# Mutating a nanobody against Cohnella kinase-associated protein B

The surface this nanobody covered on kinase-associated protein B from Cohnella was mostly helix, with a little adjoining loop. None of these binders was made or assayed, so every structure and outcome here was computed.

Target sequence: MLDVGQIVKAEHKTGQYIGKVASADERRVLVEIMAVLRHPQQGDLHSAYDPDAALFHERRASAEREKVWVMLRDAVPYAGEVPAYRESLAAAWEAEIRRIDRMRRWSEQCLQCLDTLGKDYGLHSES

Starting nanobody: EVQLVESGGGLVQAGGSLRLSCVASGITIEDASLAWYRQPPGNERDWVATIIIDYKFYADSVKGRFTVSRDNAKNTLYLQMNSLEPEDTATYYCWDILNQIWGQGTLVTVSS

In silico complex, binder last:
Amino acid sequence: MLDVGQIVKAEHKTGQYIGKVASADERRVLVEIMAVLRHPQQGDLHSAYDPDAALFHERRASAEREKVWVMLRDAVPYAGEVPAYRESLAAAWEAEIRRIDRMRRWSEQCLQCLDTLGKDYGLHSES
Amino acid sequence: EVQLVESGGGLVQAGGSLRLSCVASGITIEDASLAWYRQPPGNERDWVATIIIDYKFYADSVKGRFTVSRDNAKNTLYLQMNSLEPEDTATYYCWDILNQIWGQGTLVTVSS
């Protein structure tokens, strides 16, 4: 059970935040955003890794003091320090860029492996 | 301990160029996420440019004129400033995003 004024870590639309409970009922909690822990994901969430999605969605992080409804199961008590919003947003944004860069590099390594395997299988084409 | 030391500021005429340097210690520039800010006389610090890995971001006011880059061998961040205008007059700072460490600043004065 979460009380009004309690500090929570909340999941909202693929982002993660620190916020203060503004209102709660038995199913949901209204959270006033204080900081960004993880930036929301970009693109079509139903088709993972689809660069050709017809509409590639741009998602902003929830703003400071924005009030958002989340399911009670998506909010947990938070006991750590609460960073300043602007600094937390910068760090979360930077972290998301690095996460995506790692995925790009992983994909390149996979293609290198498949190129090697194609040669091993006798499937490559000499030009 | 992370330290950032800016240099390369000075007096330059409008239309001229300068290259600022930010030498880092306590971190590896190659892995760092760094930004340039500037503080015009009597004003707040304004964001100028950011480099994260090889991704580069610029304020609209400097796009096409300024370039951020790094030299991993010298552990140094650069800001190449071309087509300078009097409104570019400011103290320029480098900033480490994750460690939240500022350099001391280097003054750039652009005369008309």

Numbering runs sequentially along each chain, without an antibody scheme. Mutations are always in the binder, and each round was compared with the parent sequence, meaning the best design up to then.

## Round 1

The p.Ser33Lys + p.Ile52Arg + p.Ile53Tyr variant was a weaker predicted binder than the parent sequence. It put positive charges into CDR1 and CDR2 and an aromatic ring into CDR2. Neither design had a reliable pose, so contacts could not explain the drop, and the starting sequence stayed.

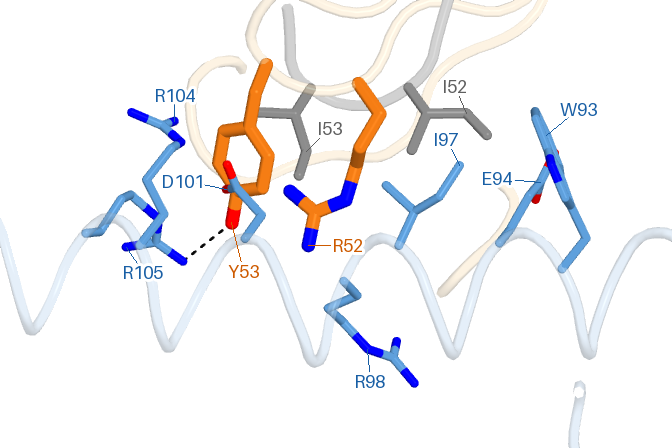
Close-up of p.Ile52Arg + p.Ile53Tyr near target Trp93, Glu94, Ile97 and Arg98, with old side chains gray, new ones orange and target residues blue. These views use one predicted model apiece and draw its polar contacts as dashes; a bond that most other predictions lack is treated as absent in the text.

## Round 2

Set against the parent sequence, p.Leu98Arg had superior predicted binding, and it was carried forward. The model now settled on a pose, with this CDR3 arginine lying against target Glu94. A long, positive side chain plausibly suited that acidic neighbor better than leucine, even with the target's own Arg98 close by.

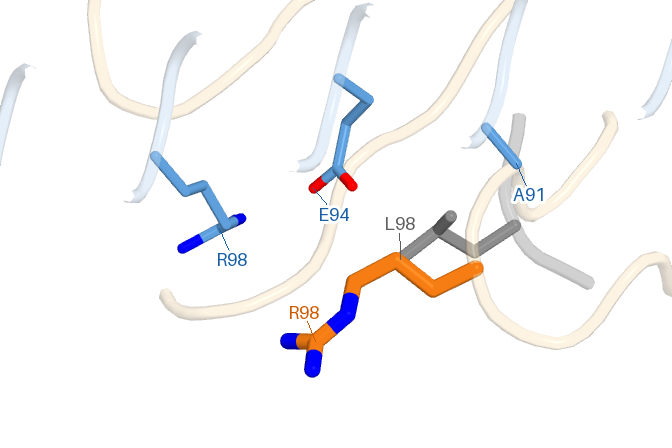
Close-up of p.Leu98Arg with target Ala91, Glu94 and Arg98.

## Round 3

What p.Ala32Gln + p.Ile52Phe + p.Phe57Leu did, basically, was cut predicted binding sharply, and it was discarded. In the parent, the backbone of CDR1 Ala32 hydrogen-bonded to target Arg98. In CDR2, Ile52 sat against target Trp93, Glu94 and Ile97, while Phe57 also covered Trp93 and Ile97. The variant had no dependable pose. Reshaping both hydrophobic side chains may have spoiled their fit, though the glutamine could also have contributed.

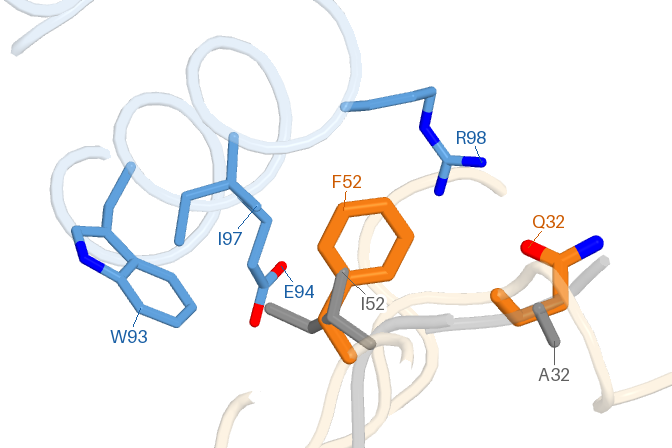
Close-up of p.Ile52Phe + p.Ala32Gln with target Trp93, Glu94, Ile97 and Arg98.

## Round 4

The predicted affinity conferred by p.Ile52Asn + p.Tyr55Asp + p.Gln100Tyr trailed far behind that of the parent sequence, which was kept. CDR2 Tyr55 had rested on target Ile97 and Asp101, hydrogen-bonding to the latter, and CDR3 Gln100 had touched target Glu87. No convincing pose remained. Asparagine likely served the hydrophobic patch poorly, and aspartate would have faced another negative charge at Asp101.

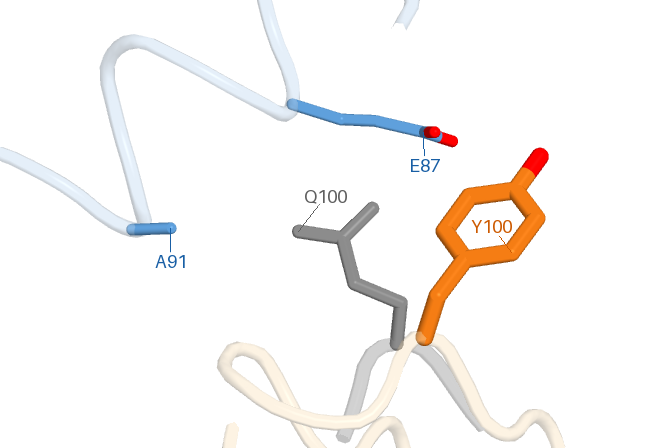
Close-up of p.Gln100Tyr, laid onto the earlier design's pose, with target Glu87 and Ala91.

## Round 5

Carrying p.Gln100Tyr alone, the binder matched the parent sequence in predicted binding, so the parent stood. Glutamine had lain against target Glu87 and hydrogen-bonded to its backbone. Tyrosine gave up that bond but spread across target Pro83, Glu87 and Ala91, apparently an even trade. This pointed to the CDR2 mutations as the likelier trouble in round 4.

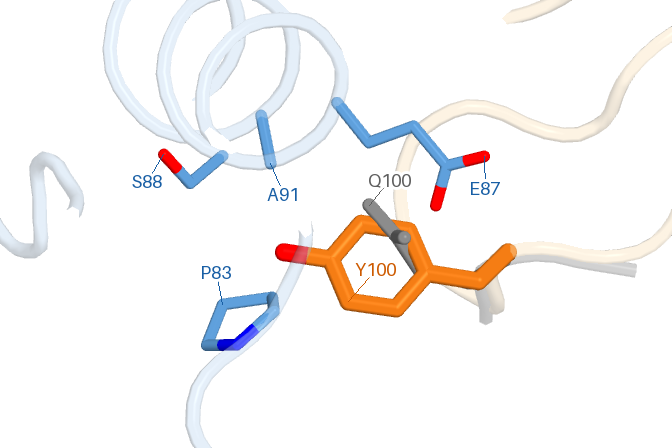
Close-up of p.Gln100Tyr with target Pro83, Glu87, Ser88 and Ala91.

## Round 6

The p.Ala32Ser + p.Ile52Leu + p.Phe57Val combination was worth a look because it severely impaired predicted binding. The model could no longer place the binder with confidence, and the variant was dropped. Leucine is as hydrophobic as isoleucine but branches differently, and valine is much smaller than phenylalanine. Target Trp93 and Ile97 may therefore have needed the right shape as well as nonpolar partners, although no mutation was isolated.

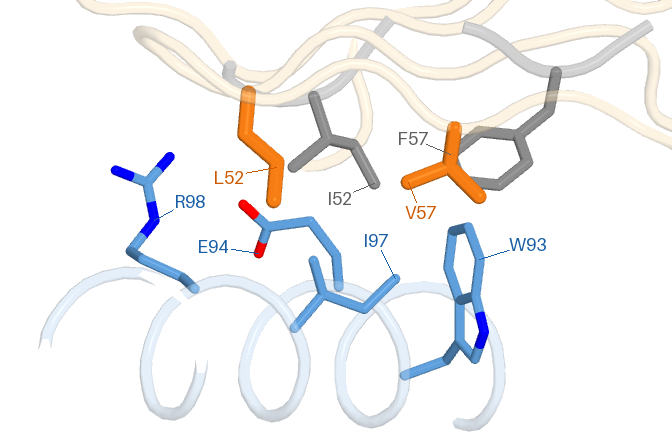
Close-up of p.Ile52Leu + p.Phe57Val with target Trp93, Glu94, Ile97 and Arg98.

## Round 7

The p.Thr50Tyr + p.Phe57Trp + p.Trp95Tyr variant was a stronger predicted binder and became the parent sequence. In CDR2, Tyr50 kept threonine's contact with target Trp93, and Trp57 kept phenylalanine's contacts with Trp93 and Ile97. In CDR3, Tyr95 only grazed target Glu87, where tryptophan had pressed on both Glu87 and Ala90.

Larger rings over the hydrophobic patch may have helped, but the credit belonged to the set. The gain came despite binder Arg98 losing its packing on target Glu94, Gln100 losing its hydrogen bond, and binder Arg70 approaching the like-charged target Arg98.

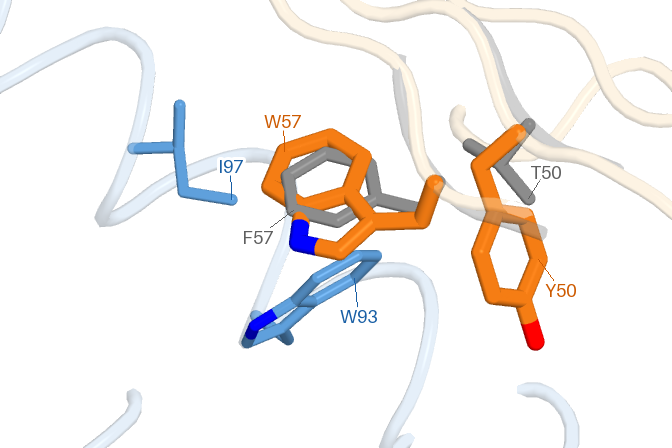
Close-up of p.Phe57Trp + p.Thr50Tyr with target Trp93 and Ile97.

## Round 8

When p.Ala32Asp + p.Ser33Arg + p.Ile53Arg was compared with the parent sequence, its predicted binding was far inferior, and it was set aside. Binder Ser33 had hydrogen-bonded to target Glu94 and Arg98, and Ile53 had leaned on target Arg98 and Asp101. The variant had no credible pose. Arginine may have been too bulky for the serine's place, and both new arginines risked repulsion from target Arg98.

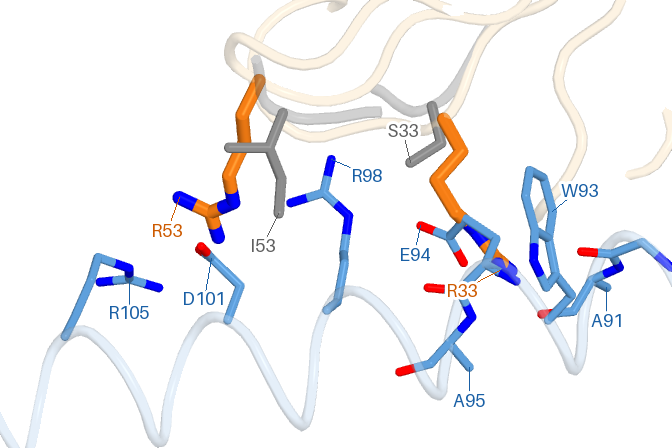
Close-up of p.Ile53Arg + p.Ser33Arg, laid onto the earlier design's pose, with target Glu94, Arg98 and Asp101.

## Round 9

In effect, p.Ile53Leu left predicted binding where it was, and it was not adopted. Leucine lay against target Arg98 and Asp101 just as isoleucine had, so this CDR2 position seemed indifferent to where the side chain branched.

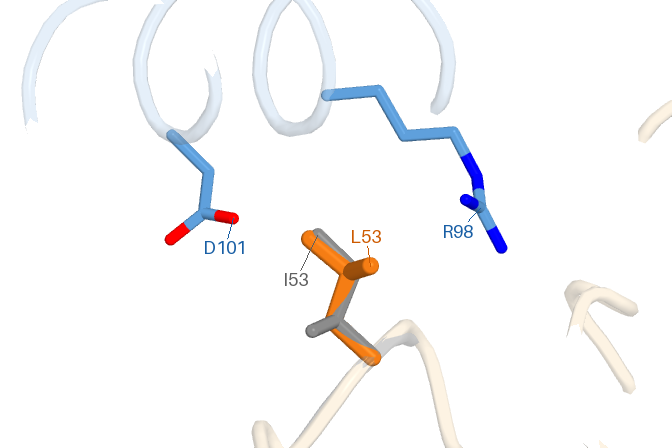
Close-up of p.Ile53Leu with target Arg98 and Asp101.

## Round 10

With p.Asp31Glu + p.Ile53Leu + p.Tyr55His, predicted affinity fell short of the parent's, and the parent stayed. Glu31 in CDR1 preserved the backbone hydrogen bond to target Arg98, Leu53 kept its contacts, and binder Arg98 returned to target Glu94. His55, however, only brushed target Ile97 and lost tyrosine's packing and hydrogen bond with Asp101. Since Leu53 alone had been neutral, the shorter histidine was the leading suspect.

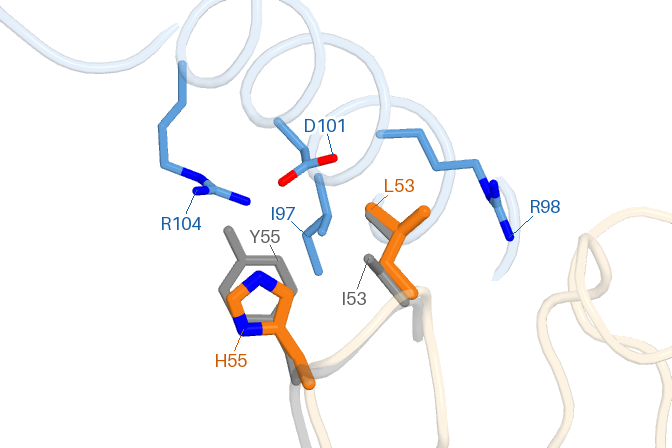
Close-up of p.Ile53Leu + p.Tyr55His with target Ile97, Arg98, Asp101 and Arg104.

## Round 11

The binder carrying p.Tyr50Phe + p.Ile53Leu + p.Gln100Tyr was predicted to outperform the parent sequence, and replaced it. Phe50 stayed on target Trp93 without the hydroxyl, and Leu53 stayed on target Arg98 and Asp101. Where Gln100 had touched only target Glu87, tyrosine also reached Pro83, Ser88 and Ala91.

Elsewhere, binder Ile97 gained target Ala91, and binder Arg98 shifted its packing from target Arg98 to Glu94. Binder Arg70 left the vicinity of target Arg98, though Ala32 lost its hydrogen bond there. Leu53 and Tyr100 had each been neutral in earlier parents, so the gain might have come from Phe50 or from the combination.

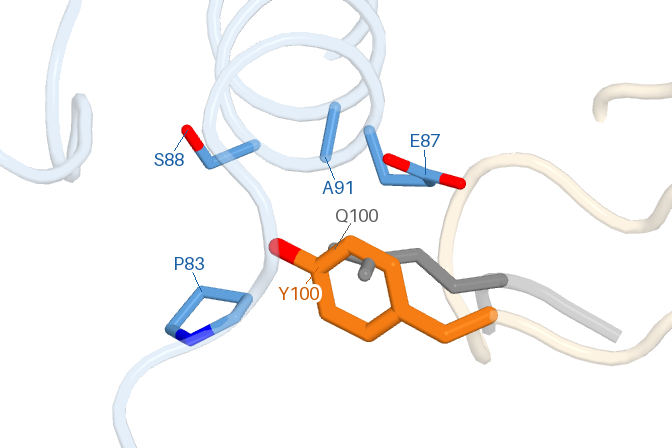
Close-up of p.Gln100Tyr with target Pro83, Glu87, Ser88 and Ala91.

## Round 12

The p.Leu53Glu mutation deserved a look because it impaired predicted binding, leaving the parent in place. Leucine had rested on target Arg98 and Asp101. Glutamate formed a salt bridge with that arginine but also brought negative charge next to Asp101. Binder Ser33 lost its hydrogen bond to target Arg98, while Tyr55 gained one to target Arg104. The repulsion and the lost bond probably outweighed the gains.

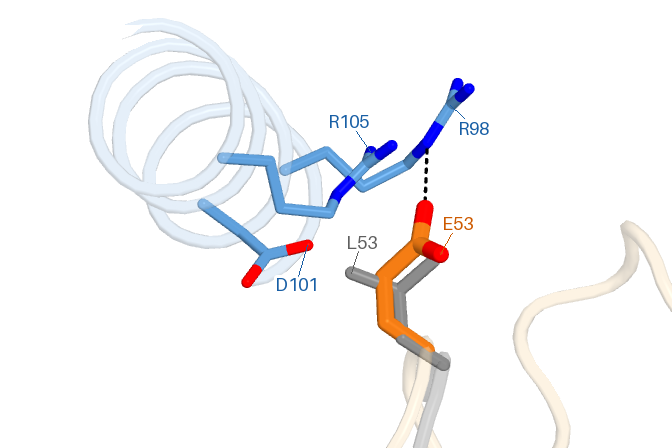
Close-up of p.Leu53Glu with target Arg98, Asp101 and Arg105.

## Round 13

The p.Ser33Asn + p.Ile52Thr + p.Tyr55Asn variant was a much weaker predicted binder than the parent sequence and went no further. It had no trustworthy pose. The mutations had replaced the serine bonded to target Glu94 and Arg98, along with both the isoleucine and tyrosine beside target Ile97. Smaller, polar residues at 52 and 55 plausibly left that hydrophobic surface poorly covered.

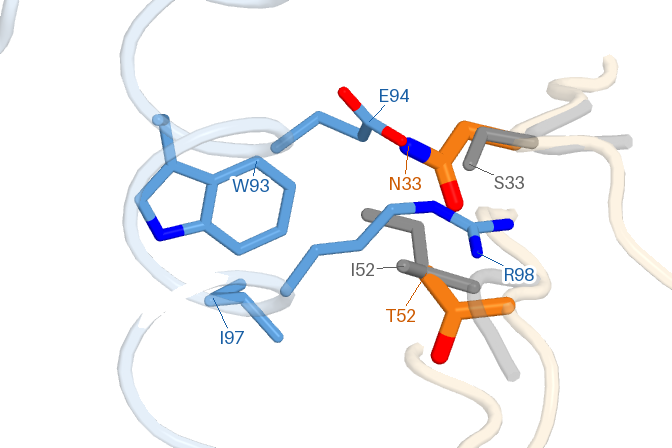
Close-up of p.Ile52Thr + p.Ser33Asn, laid onto the earlier design's pose, with target Trp93, Glu94, Ile97 and Arg98.

## Round 14

Against the parent sequence, p.Phe50Thr + p.Ile97Leu + p.Arg98Lys had greatly inferior predicted binding and was rejected. Thr50 hardly reached target Trp93. In CDR3, isoleucine had touched target Ala90, Ala91 and Glu94, but leucine kept only Ala90. Lys98 still lay against target Glu94 without arginine's salt bridge, and remained near target Arg98. Any of these losses could have mattered.

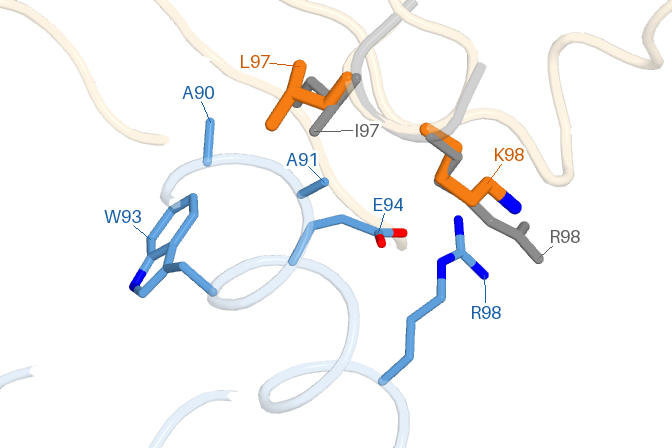
Close-up of p.Ile97Leu + p.Arg98Lys with target Ala90, Ala91, Trp93, Glu94 and Arg98.

## Round 15

What p.Tyr95Trp did was reduce predicted binding, so tyrosine was retained. Tryptophan added target Ala90 to the existing Glu87 contact, and binder Trp47, Phe50 and Trp102 picked up contacts too. However, binder Tyr55 stopped packing on target Asp101, binder Ile97 left target Ala90, and binder Arg98 lost its salt bridge to Glu94. The larger ring seemed to shift the binder at the expense of more useful interactions.

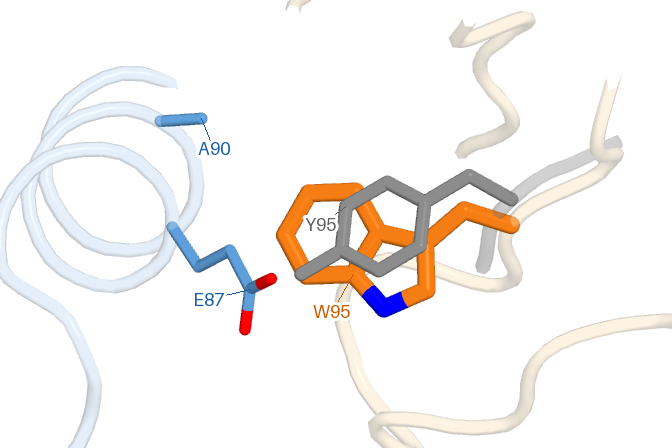
Close-up of p.Tyr95Trp with target Glu87 and Ala90.

## Round 16

The affinity predicted for p.Phe50Tyr + p.Leu53Tyr + p.Ile97Phe lagged far behind that of the parent sequence, which was kept. Tyr50 still met target Trp93, and Tyr53 still met target Arg98 and Asp101. Phe97 held target Ala90 and Glu94 but lost Ala91. The added bulk may have fitted the helix poorly, but such a modest contact change did not explain so large a drop.

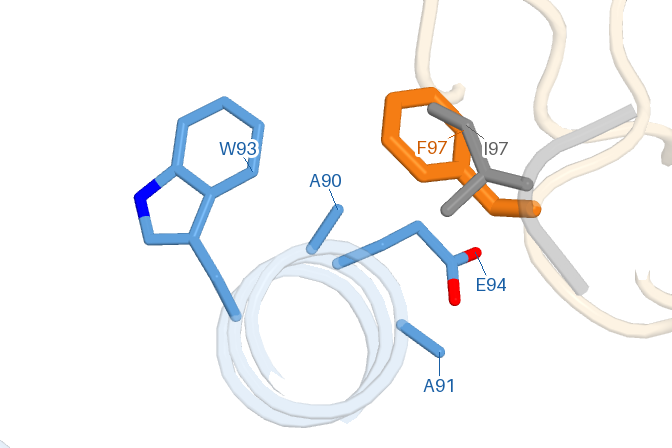
Close-up of p.Ile97Phe with target Ala90, Ala91, Trp93 and Glu94.

## The best design and what this target wants

The best design came from round 11 and carried p.Thr50Phe + p.Ile53Leu + p.Phe57Trp + p.Trp95Tyr + p.Leu98Arg + p.Gln100Tyr. Its predicted binding was far better than the starting nanobody's, with moderate confidence in the modelled interface.

Final sequence: EVQLVESGGGLVQAGGSLRLSCVASGITIEDASLAWYRQPPGNERDWVAFIILDYKWYADSVKGRFTVSRDNAKNTLYLQMNSLEPEDTATYYCYDIRNYIWGQGTLVTVSS

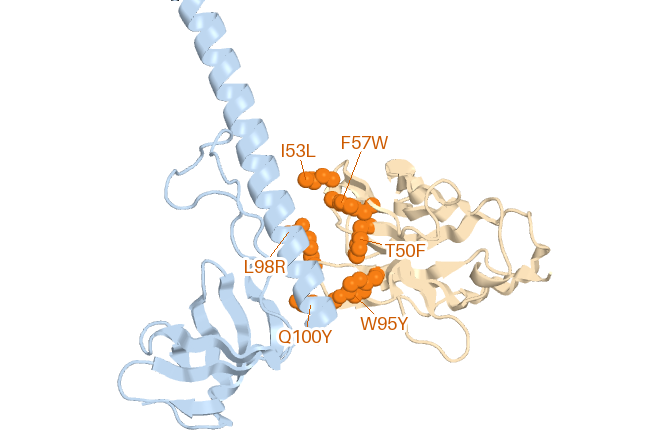
The whole final complex, with the target pale blue, the binder pale orange and side chains that differ from the start as orange spheres.

The predictions favored hydrophobic cover for target Trp93 and Ile97, supplied by aromatic rings at binder positions 50 and 57 and isoleucine at 52. Beside these, they favored Tyr55 bonding to target Asp101, and leucine or isoleucine at 53. In CDR3, they favored Ile97 against target Ala90 and Ala91, Arg98 paired with target Glu94, and tyrosine at 95. Tyr100 covered target Pro83 and Glu87, though it brought no gain alone. The small, polar Ser33 bonded to target Glu94 and Arg98, and framework Asp46 formed a salt bridge with target Arg86.

The clearest things to avoid, according to the predictions, were glutamate at binder position 53 and tryptophan at 95. Every variant that replaced binder Ser33, Ile52, Tyr55 or Ile97, or shrank the ring at 57, also fared worse, though those changes were only ever tried alongside others.